Fitting a minibinder to the strand edge of a rhamnosyltransferase

An exposed beta strand poses two chemical problems: its backbone needs hydrogen-bond partners, and the mix of nonpolar and charged side chains around it needs compatible neighbours. The target here, a rhamnosyltransferase from Acidobacteriaceae, presents such a site. All structures and effects below are computed predictions, not measurements.

Target sequence: MNVSKESFRHGATRQMAVESMPWAEFLVLLTQDALPCGDHPIETLLCAFNDSAVGAAYGRQLPREQADPIEQHARLFNYPDLSDVRTFSSHERLGIKTAFFSNSFAAYRRAAFDEVGGFPSHTIVSEEVTVVARMLLANWKIAYQSDATVIHSHPLTLLQEFSRYFDIGVHHGREQWMLDAFGGAGGEGRTFVISQMQFLLKTRPSLIPLATLRNASKWCSYQLGLHEKYLPLALKQAISAQKNFWQDEKFTFSSADKSHIVSSPPRPHYTPTDPTHR

Starting binder: MLTIKEYLEKLLEQLRRELNLYIEPEDIEFKNDPDEPPDLEHPENNPVLVALRLDKEGTPHPKIVVY

A model of the two together, with the target as the first chain:
């Protein structure tokens, strides 16, 4: 069965693929715009699972050679050269960024993935963040493997970035339980902007006005998405990159999977090898 | 963005080099038309899934699904 561009939905499409291979013990997800680089990126990613408490791992997305300093900074900021292993308690340091994750180069332990219900079908975007957030609440670890690298090759125009951040805002607004459990991104936005200005002052200061516009644009679009329930449907369809989401009546005016939104937190799941538990 | 055929060539070479995994054509399933150009407006709509089952010695047994 072919999945057309017009029928594609993030979580549902990926979940269908995972369900077609029930024998798989590990799943590696890539996107066509993320090319593995170096000698052993996939093996290095999978090595995170040598710790039996790791439920998911993701790799480092390096900027493409032609990236301008705005794109370079964003990649280097979000994908530092130091590996990290996060638990739920990491939210005290990172807020919602504790659940940061990208299917552009990632791997899942099937057992952890299935325990938390796999990819949700009701989310507009960021289905991987929802899975990872559930894993963290179920006491799984999430690994960032900085030595597992891909070259990420998709630049976004200002308008595409506006649409993407609207959809992220919609995701957070409809998955309020994540913000309640992990906290918001409060200081992270400020840290990003300060880091960006320092980087641009050293590389190309003439880009600072554009970077400022992009930051204001992202903030505005995120706020619109966060409060989308107050917006007319026609406006949401005009802004959103995910046209199929808004054309399905069961998603347009309410959360499609209320069991994931209002259900009790995942049961604490013991992890025999993890004595630190919050 | 590479075509899916170009991308798979590079991915298969990487898997062979780092994991000693030789993927036969029957282990690759296309859920799309492989000659169709990638979705540049929504890069995330071009997923490639590599499914692994380890034997009791931990050796991966790959299958690739392209959407």
């Amino acid at each position: 069965m072919n999945v057309s561009k017009e029928s594609f939905r993030h979580g549902a499409t990926r979940q269908m693929a995972v369900e077609s291979m029930p024998w798989a013990e590990f799943l590696v997800l890539l996107t066509q715009d993320a090319l593995p680089c170096g000698d052993h990126p996939i093996e290095t990613l999978l090595c995170a699972f040598n710790d039996s408490a790791v439920g998911a791992a993701y790799g480092r997305q390096l900027p493409r050679e032609q990236a301008d300093p705005i794109e370079q900074h964003a990649r280097l900021f979000n994908y530092p050269d130091l590996s990290d292993v996060r638990t739920f308690s990491s939210h005290e340091r990172l807020g919602i960024k504790t659940a940061f994750f990208s299917n552009s180069f990632a791997a899942y332990r099937r057992a952890a993935f299935d325990e938390v219900g796999g990819f949700p079908s009701h989310t507009i975007v960021s289905e991987e963040v929802t899975v990872v957030a559930r894993m963290l609440l179920a006491n799984w670890k999430i690994a960032y493997q900085s030595d597992a690298t891909v070259i990420h090759s998709h630049p976004l125009t200002l308008l595409q970035e506006f649409s993407r951040y609207f959809d992220i805002g919609v995701h957070h607004g409809r998955e309020q339980w994540m913000l309640d459990a992990f906290g918001g991104a409060g200081g992270e936005g400020r840290t990003f902007v300060i880091s960006q200005m320092q980087f641009l002052l050293k590389t190309r200061p003439s880009l600072i006005p554009l970077a400022t516009l992009r930051n204001a644009s992202k903030w505005c679009s995120y706020q619109l998405g966060l409060h989308e329930k107050y917006l007319p449907l026609a406006l949401k369809q005009a802004i959103s990159a995910q046209k199929n989401f808004w054309q399905d009546e069961k998603f347009t005016f309410s959360s499609a999977d209320k069991s994931h939104i209002v259900s009790s937190p995942p049961r604490p799941h013991y992890t025999p090898t993890d004595p630190t538990h919050r | 963005m590479l075509t899916i055929k170009e991308y798979l060539e590079k991915l298969l070479e990487q898997l062979r080099r780092e994991l000693n995994l030789y993927i036969e054509p029957e282990d690759i399933e296309f859920k799309n038309d492989p000659d169709e150009p990638p979705d540049l407006e929504h890069p995330e709509n071009n997923p490639v899934l590599v499914a692994l089952r380890l034997d009791k010695e931990g050796t991966p047994h790959p299958k690739i699904v392209v959407y």

The binder's second strand pairs with the target backbone from E25 to L30, while its first helix lies against target L35, P36, P41 and I42. Each variant is made from the current lead, initially this starting design, and compared with it.

The predicted interface after V65->I is about as stable as before. Valine in the binder's third strand rests against target M21, and the larger isoleucine also reaches target A17. The extra nonpolar contact brings no clear benefit, so valine stays.

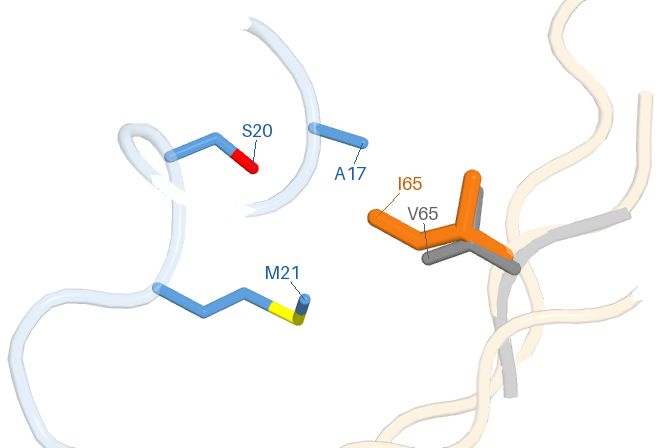
V65->I beside target A17, S20 and M21, with the old side chain gray, the new one orange and target residues blue. Each close-up shows one of several predicted models, with close polar atoms joined by dashes; the description keeps to bonds found in a majority of the models.

The binder is next altered by N32->G, and its modelled grip stays much as it was. This loop asparagine only grazes target N2, and glycine makes no lasting contact, so there seems little to lose. The current lead is unchanged.

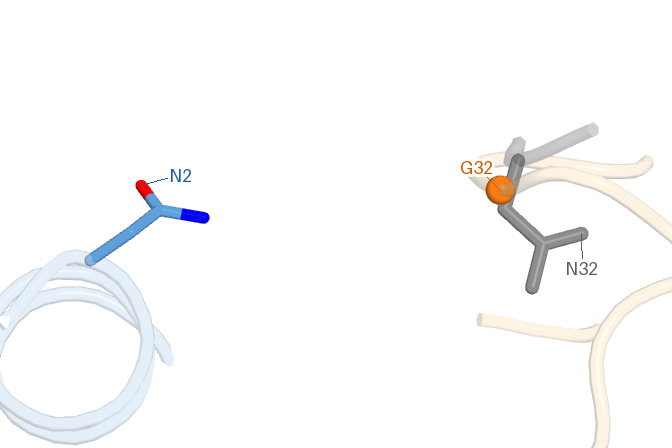
N32->G near target N2.

The mutation M1->N is classed as neutral for predicted affinity. The binder's first residue lies against target Q32 and D33 as methionine but lets go as asparagine. Those contacts appear dispensable, and the mutation is not kept.

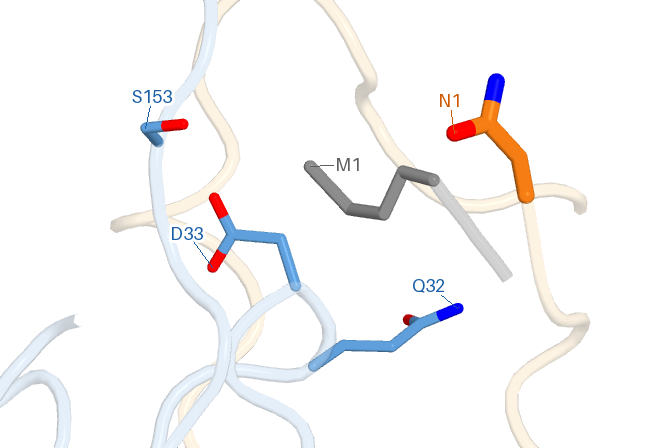
M1->N with target Q32, D33 and S153.

If we introduce L52->Y, we can expect looser binding. This second-strand residue keeps its backbone hydrogen bonds to target E25 and F26 and its contact with target L46, and the ring adds packing against F26. The contacts do not explain the loss, though a bulky, polar-tipped ring may fit less comfortably here. Leucine stays.

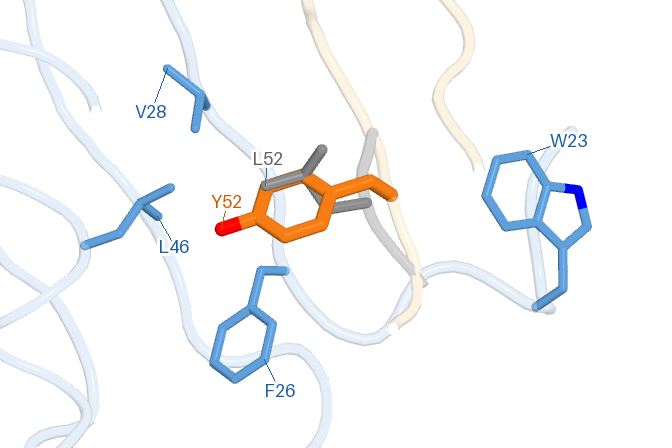
L52->Y among target W23, F26, V28 and L46.

After M1->R/L49->K, the interface is predicted to be less stable. Arginine at the binder's terminus gives up target Q32 and D33 and only brushes H154. In the second strand, binder L49 sits among target A17, V18, M21, L27 and L29, whereas lysine merely skims L30 and T31. A charge probably suits that nonpolar patch poorly, although neither mutation is tested alone. Both are dropped.

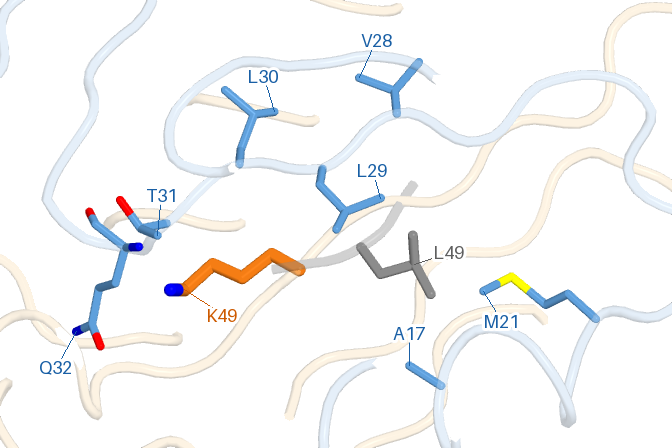
L49->K with target A17, M21, L29, L30 and T31.

Altering the binder by I4->R tightens its predicted grip greatly. Isoleucine in the first helix presses against target Q32, which arginine hardly touches. Binder M1 and L2 also release Q32, while binder P38 and V48 settle against it and N46 gains a hydrogen bond to it. Arginine forms no salt bridge with the target, so the benefit may come from this rearrangement around the glutamine. This variant becomes the current lead.

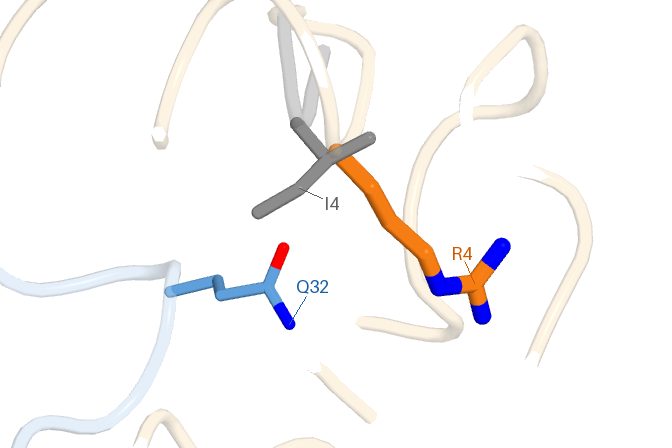
I4->R beside target Q32.

The mutation P38->A is predicted to be affinity-neutral. Alanine in this binder loop meets target Q32 just as proline does, suggesting that the contact does not require the rigid ring. The current lead keeps proline.

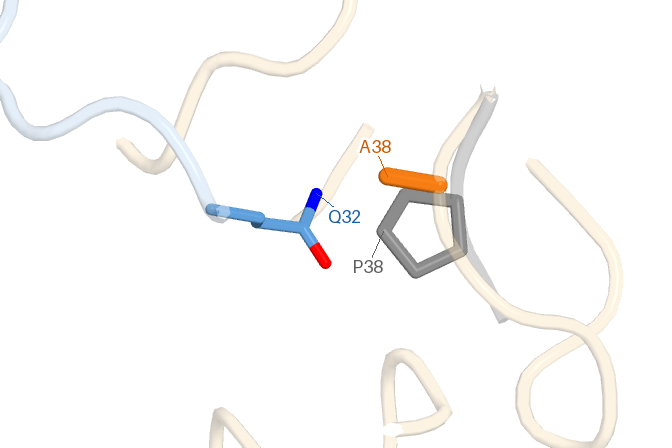
P38->A beside target Q32.

If we introduce P47->Q, the prediction is tighter binding. Proline at the start of the second strand simply leans on target R14. Glutamine keeps that contact, reaches target L29, and hydrogen-bonds to R14 and the backbones of target L30 and N103. Its amide can both donate and accept hydrogen bonds, which likely suits these polar partners. Q47 joins R4 in the current lead.

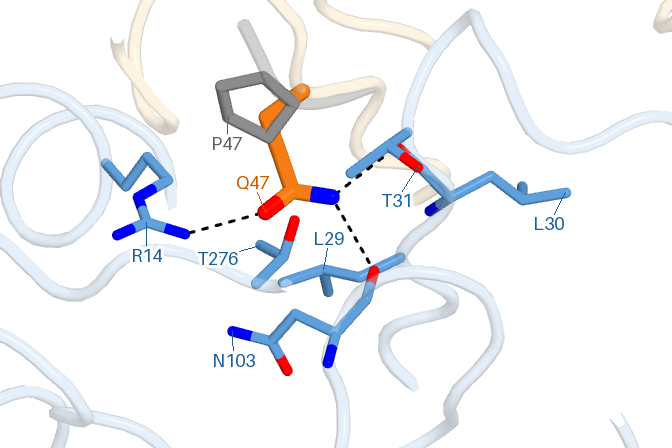
P47->Q with target R14, L29, L30 and N103.

The modelled interface after P43->M/N45->I is far less stable. In the loop before the binder's second strand, methionine loses proline's faint contact with target R14, and isoleucine lies against target D33 where asparagine brushed Q32. Nearby, binder P38 leaves target Q32, and binder L40 leaves target D33 and H154. The pair may distort the loop, but their effects cannot be separated. Neither is kept.

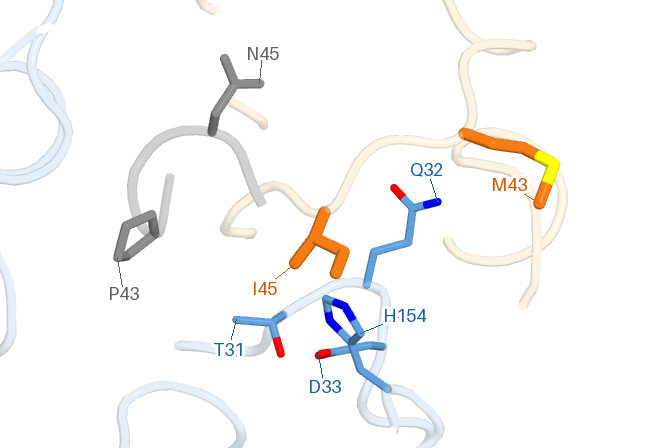
P43->M/N45->I near target T31, Q32, D33 and H154, with the old binder laid onto the new pose.

With P43->E, the binder's computed grip is essentially unchanged. Glutamate trades the faint contact with target R14 for a place near target E127 and E128, where like charges meet without a clear penalty. Proline stays, but it appears replaceable, which hints that its loss alone does not explain the previous variant.

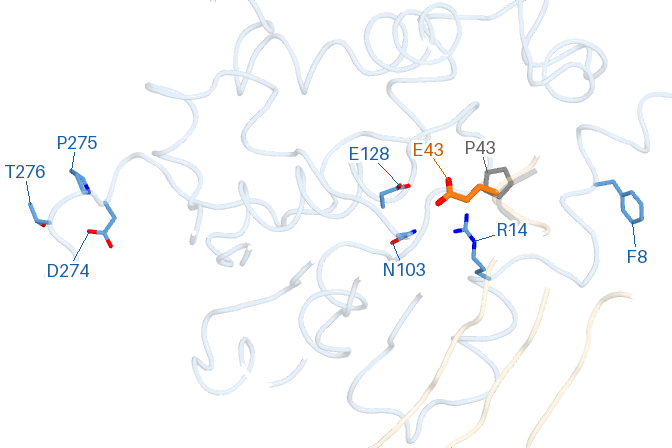
P43->E with target F8, R14, N103 and E128.

The double mutation E44->Q/H61->M is classed as neutral for predicted affinity. Binder loop residue 44 moves from touching target G11 to contacting and hydrogen-bonding with H10. Third-strand residue 61 only grazes target W23 in either form. The new bond may be offset by one lost between binder Y67 and the target R14 backbone. Neither mutation is carried forward.

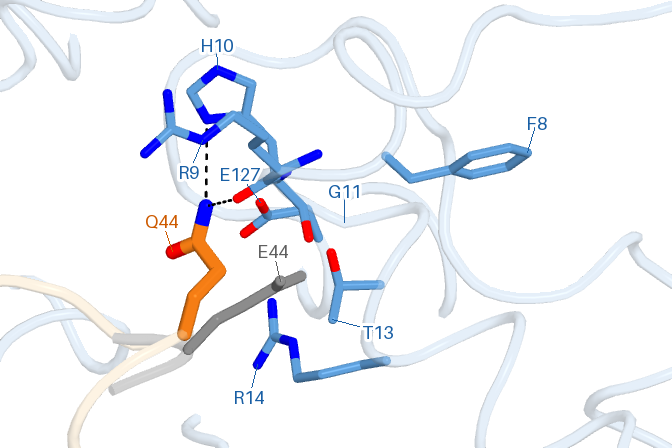
E44->Q near target H10, G11 and R14.

If we introduce L49->K/D55->K, we can expect much looser binding. Both positions lie in the binder's second strand. K49 still touches target L29 but loses L27, while K55 removes a like-charge approach to target E25 without finding a steady partner. The whole binder also shifts. Both variants containing K49 fare worse, suggesting that this position needs a nonpolar side chain, though neither isolates it. The current lead stands.

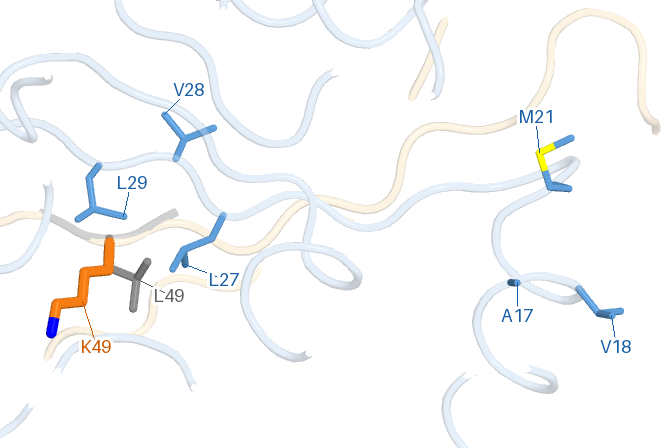
L49->K among target A17, V18, M21, L27 and L29.

The interface after Y7->V is predicted to be about as stable as before. Tyrosine in the first helix hydrogen-bonds to the backbones of target T31 and A34 and covers Q32, A34 and L35. Valine reaches only Q32. New contacts elsewhere, including binder L19 with target L46, might compensate, but the tolerance has no clear explanation. Tyrosine is retained.

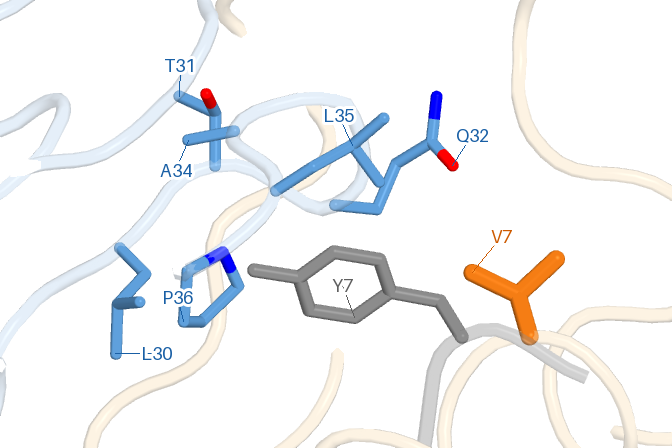
Y7->V with target T31, Q32, A34 and L35.

The binder is altered by P60->Y/P62->A, and its modelled grip tightens. In the third strand, residue 60 switches from target W23 to L46, while residue 62 still just brushes W23. Binder L52 also gains contact with L46, and the binder L54 backbone bonds to target E25 as binder R53 loses its salt bridge there. Better cover for the target leucine may help, as may freeing the strand of two prolines, but neither mutation can take sole credit. Both enter the current lead.

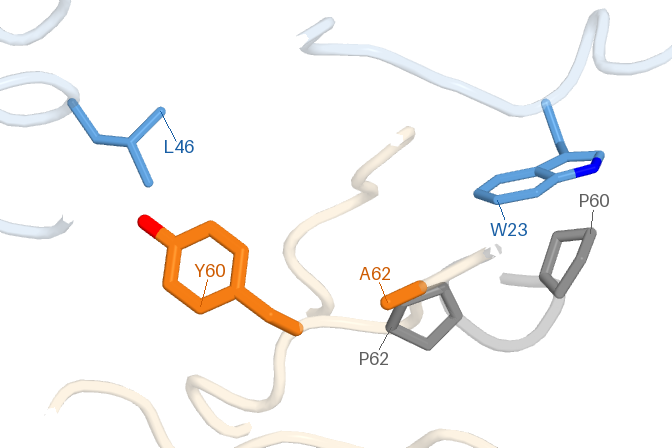
P60->Y/P62->A near target W23 and L46, with the old binder laid onto the new pose.

The mutation K63->R is computed to be affinity-neutral. Both side chains extend from the third strand to target M21 and W23, and both are long and positively charged, so they probably do the same job. Lysine stays.

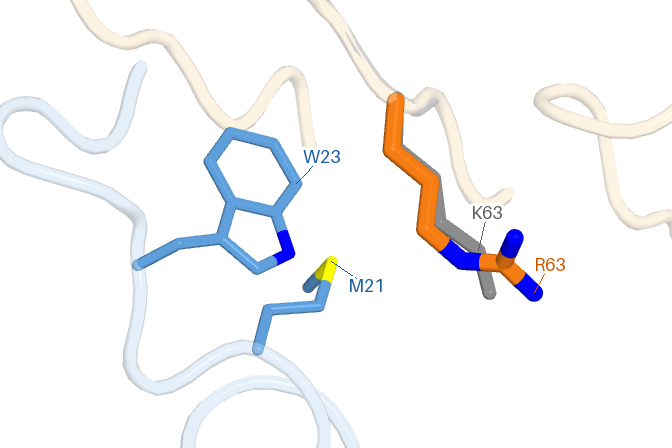
K63->R beside target M21 and W23.

If we introduce Y67->E, predicted binding holds steady. The binder's terminal tyrosine rests on target T13 and R14 and hydrogen-bonds to the T13 backbone. Glutamate instead forms a salt bridge with R14 and a backbone hydrogen bond to target Q32. Meanwhile binder Q47 loses its bond to R14, so the gains and losses may cancel. The mutation is not adopted.

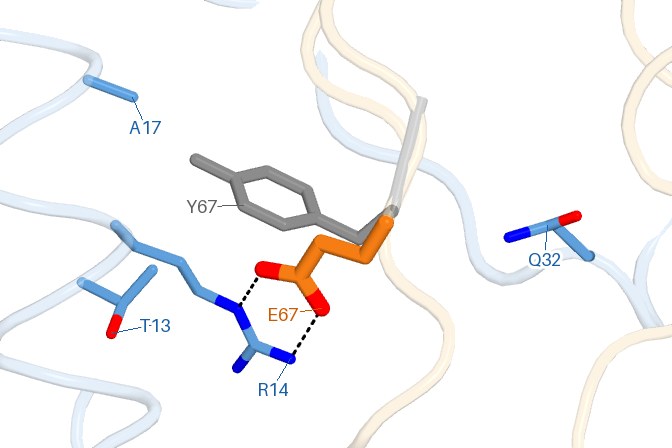
Y67->E with target T13, R14, A17 and Q32.

The best design overall carries I4->R/P47->Q/P60->Y/P62->A. Its interface is confidently predicted and ranks far above that of the starting binder.

Final binder: MLTRKEYLEKLLEQLRRELNLYIEPEDIEFKNDPDEPPDLEHPENNQVLVALRLDKEGTYHAKIVVY

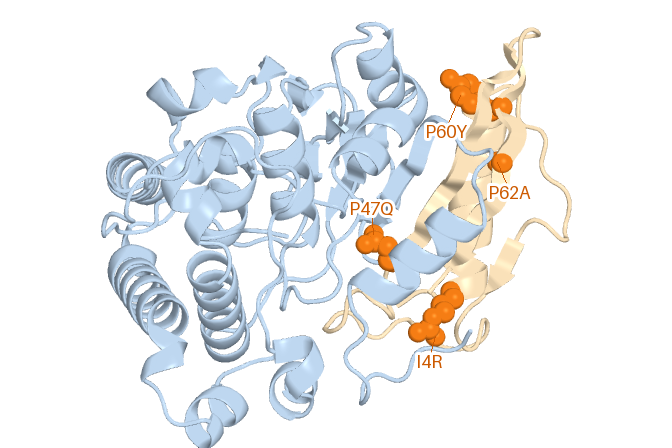
The whole final complex, with the target pale blue, the binder pale orange and the side chains that differ from the start as orange spheres.

Against this target, the predictions favor a binder strand that pairs through the backbones of V48, V50 and L52, supported by a helix whose L11, L15 and E18 meet target L30 and the region around I42. Along the strand, they favor glutamine at 47 to bond with target R14 and nearby backbone, leucine at 49 against target L27 and L29, and leucine at 52 beside target L46. They also prefer arginine to isoleucine at binder position 4, near target Q32, and tyrosine 60 with alanine 62 to the two third-strand prolines. They disfavor tyrosine at 52, methionine 43 combined with isoleucine 45, and probably a charge at 49. Extra contacts at binder positions 44, 65 and 67 bring no clear predicted gain.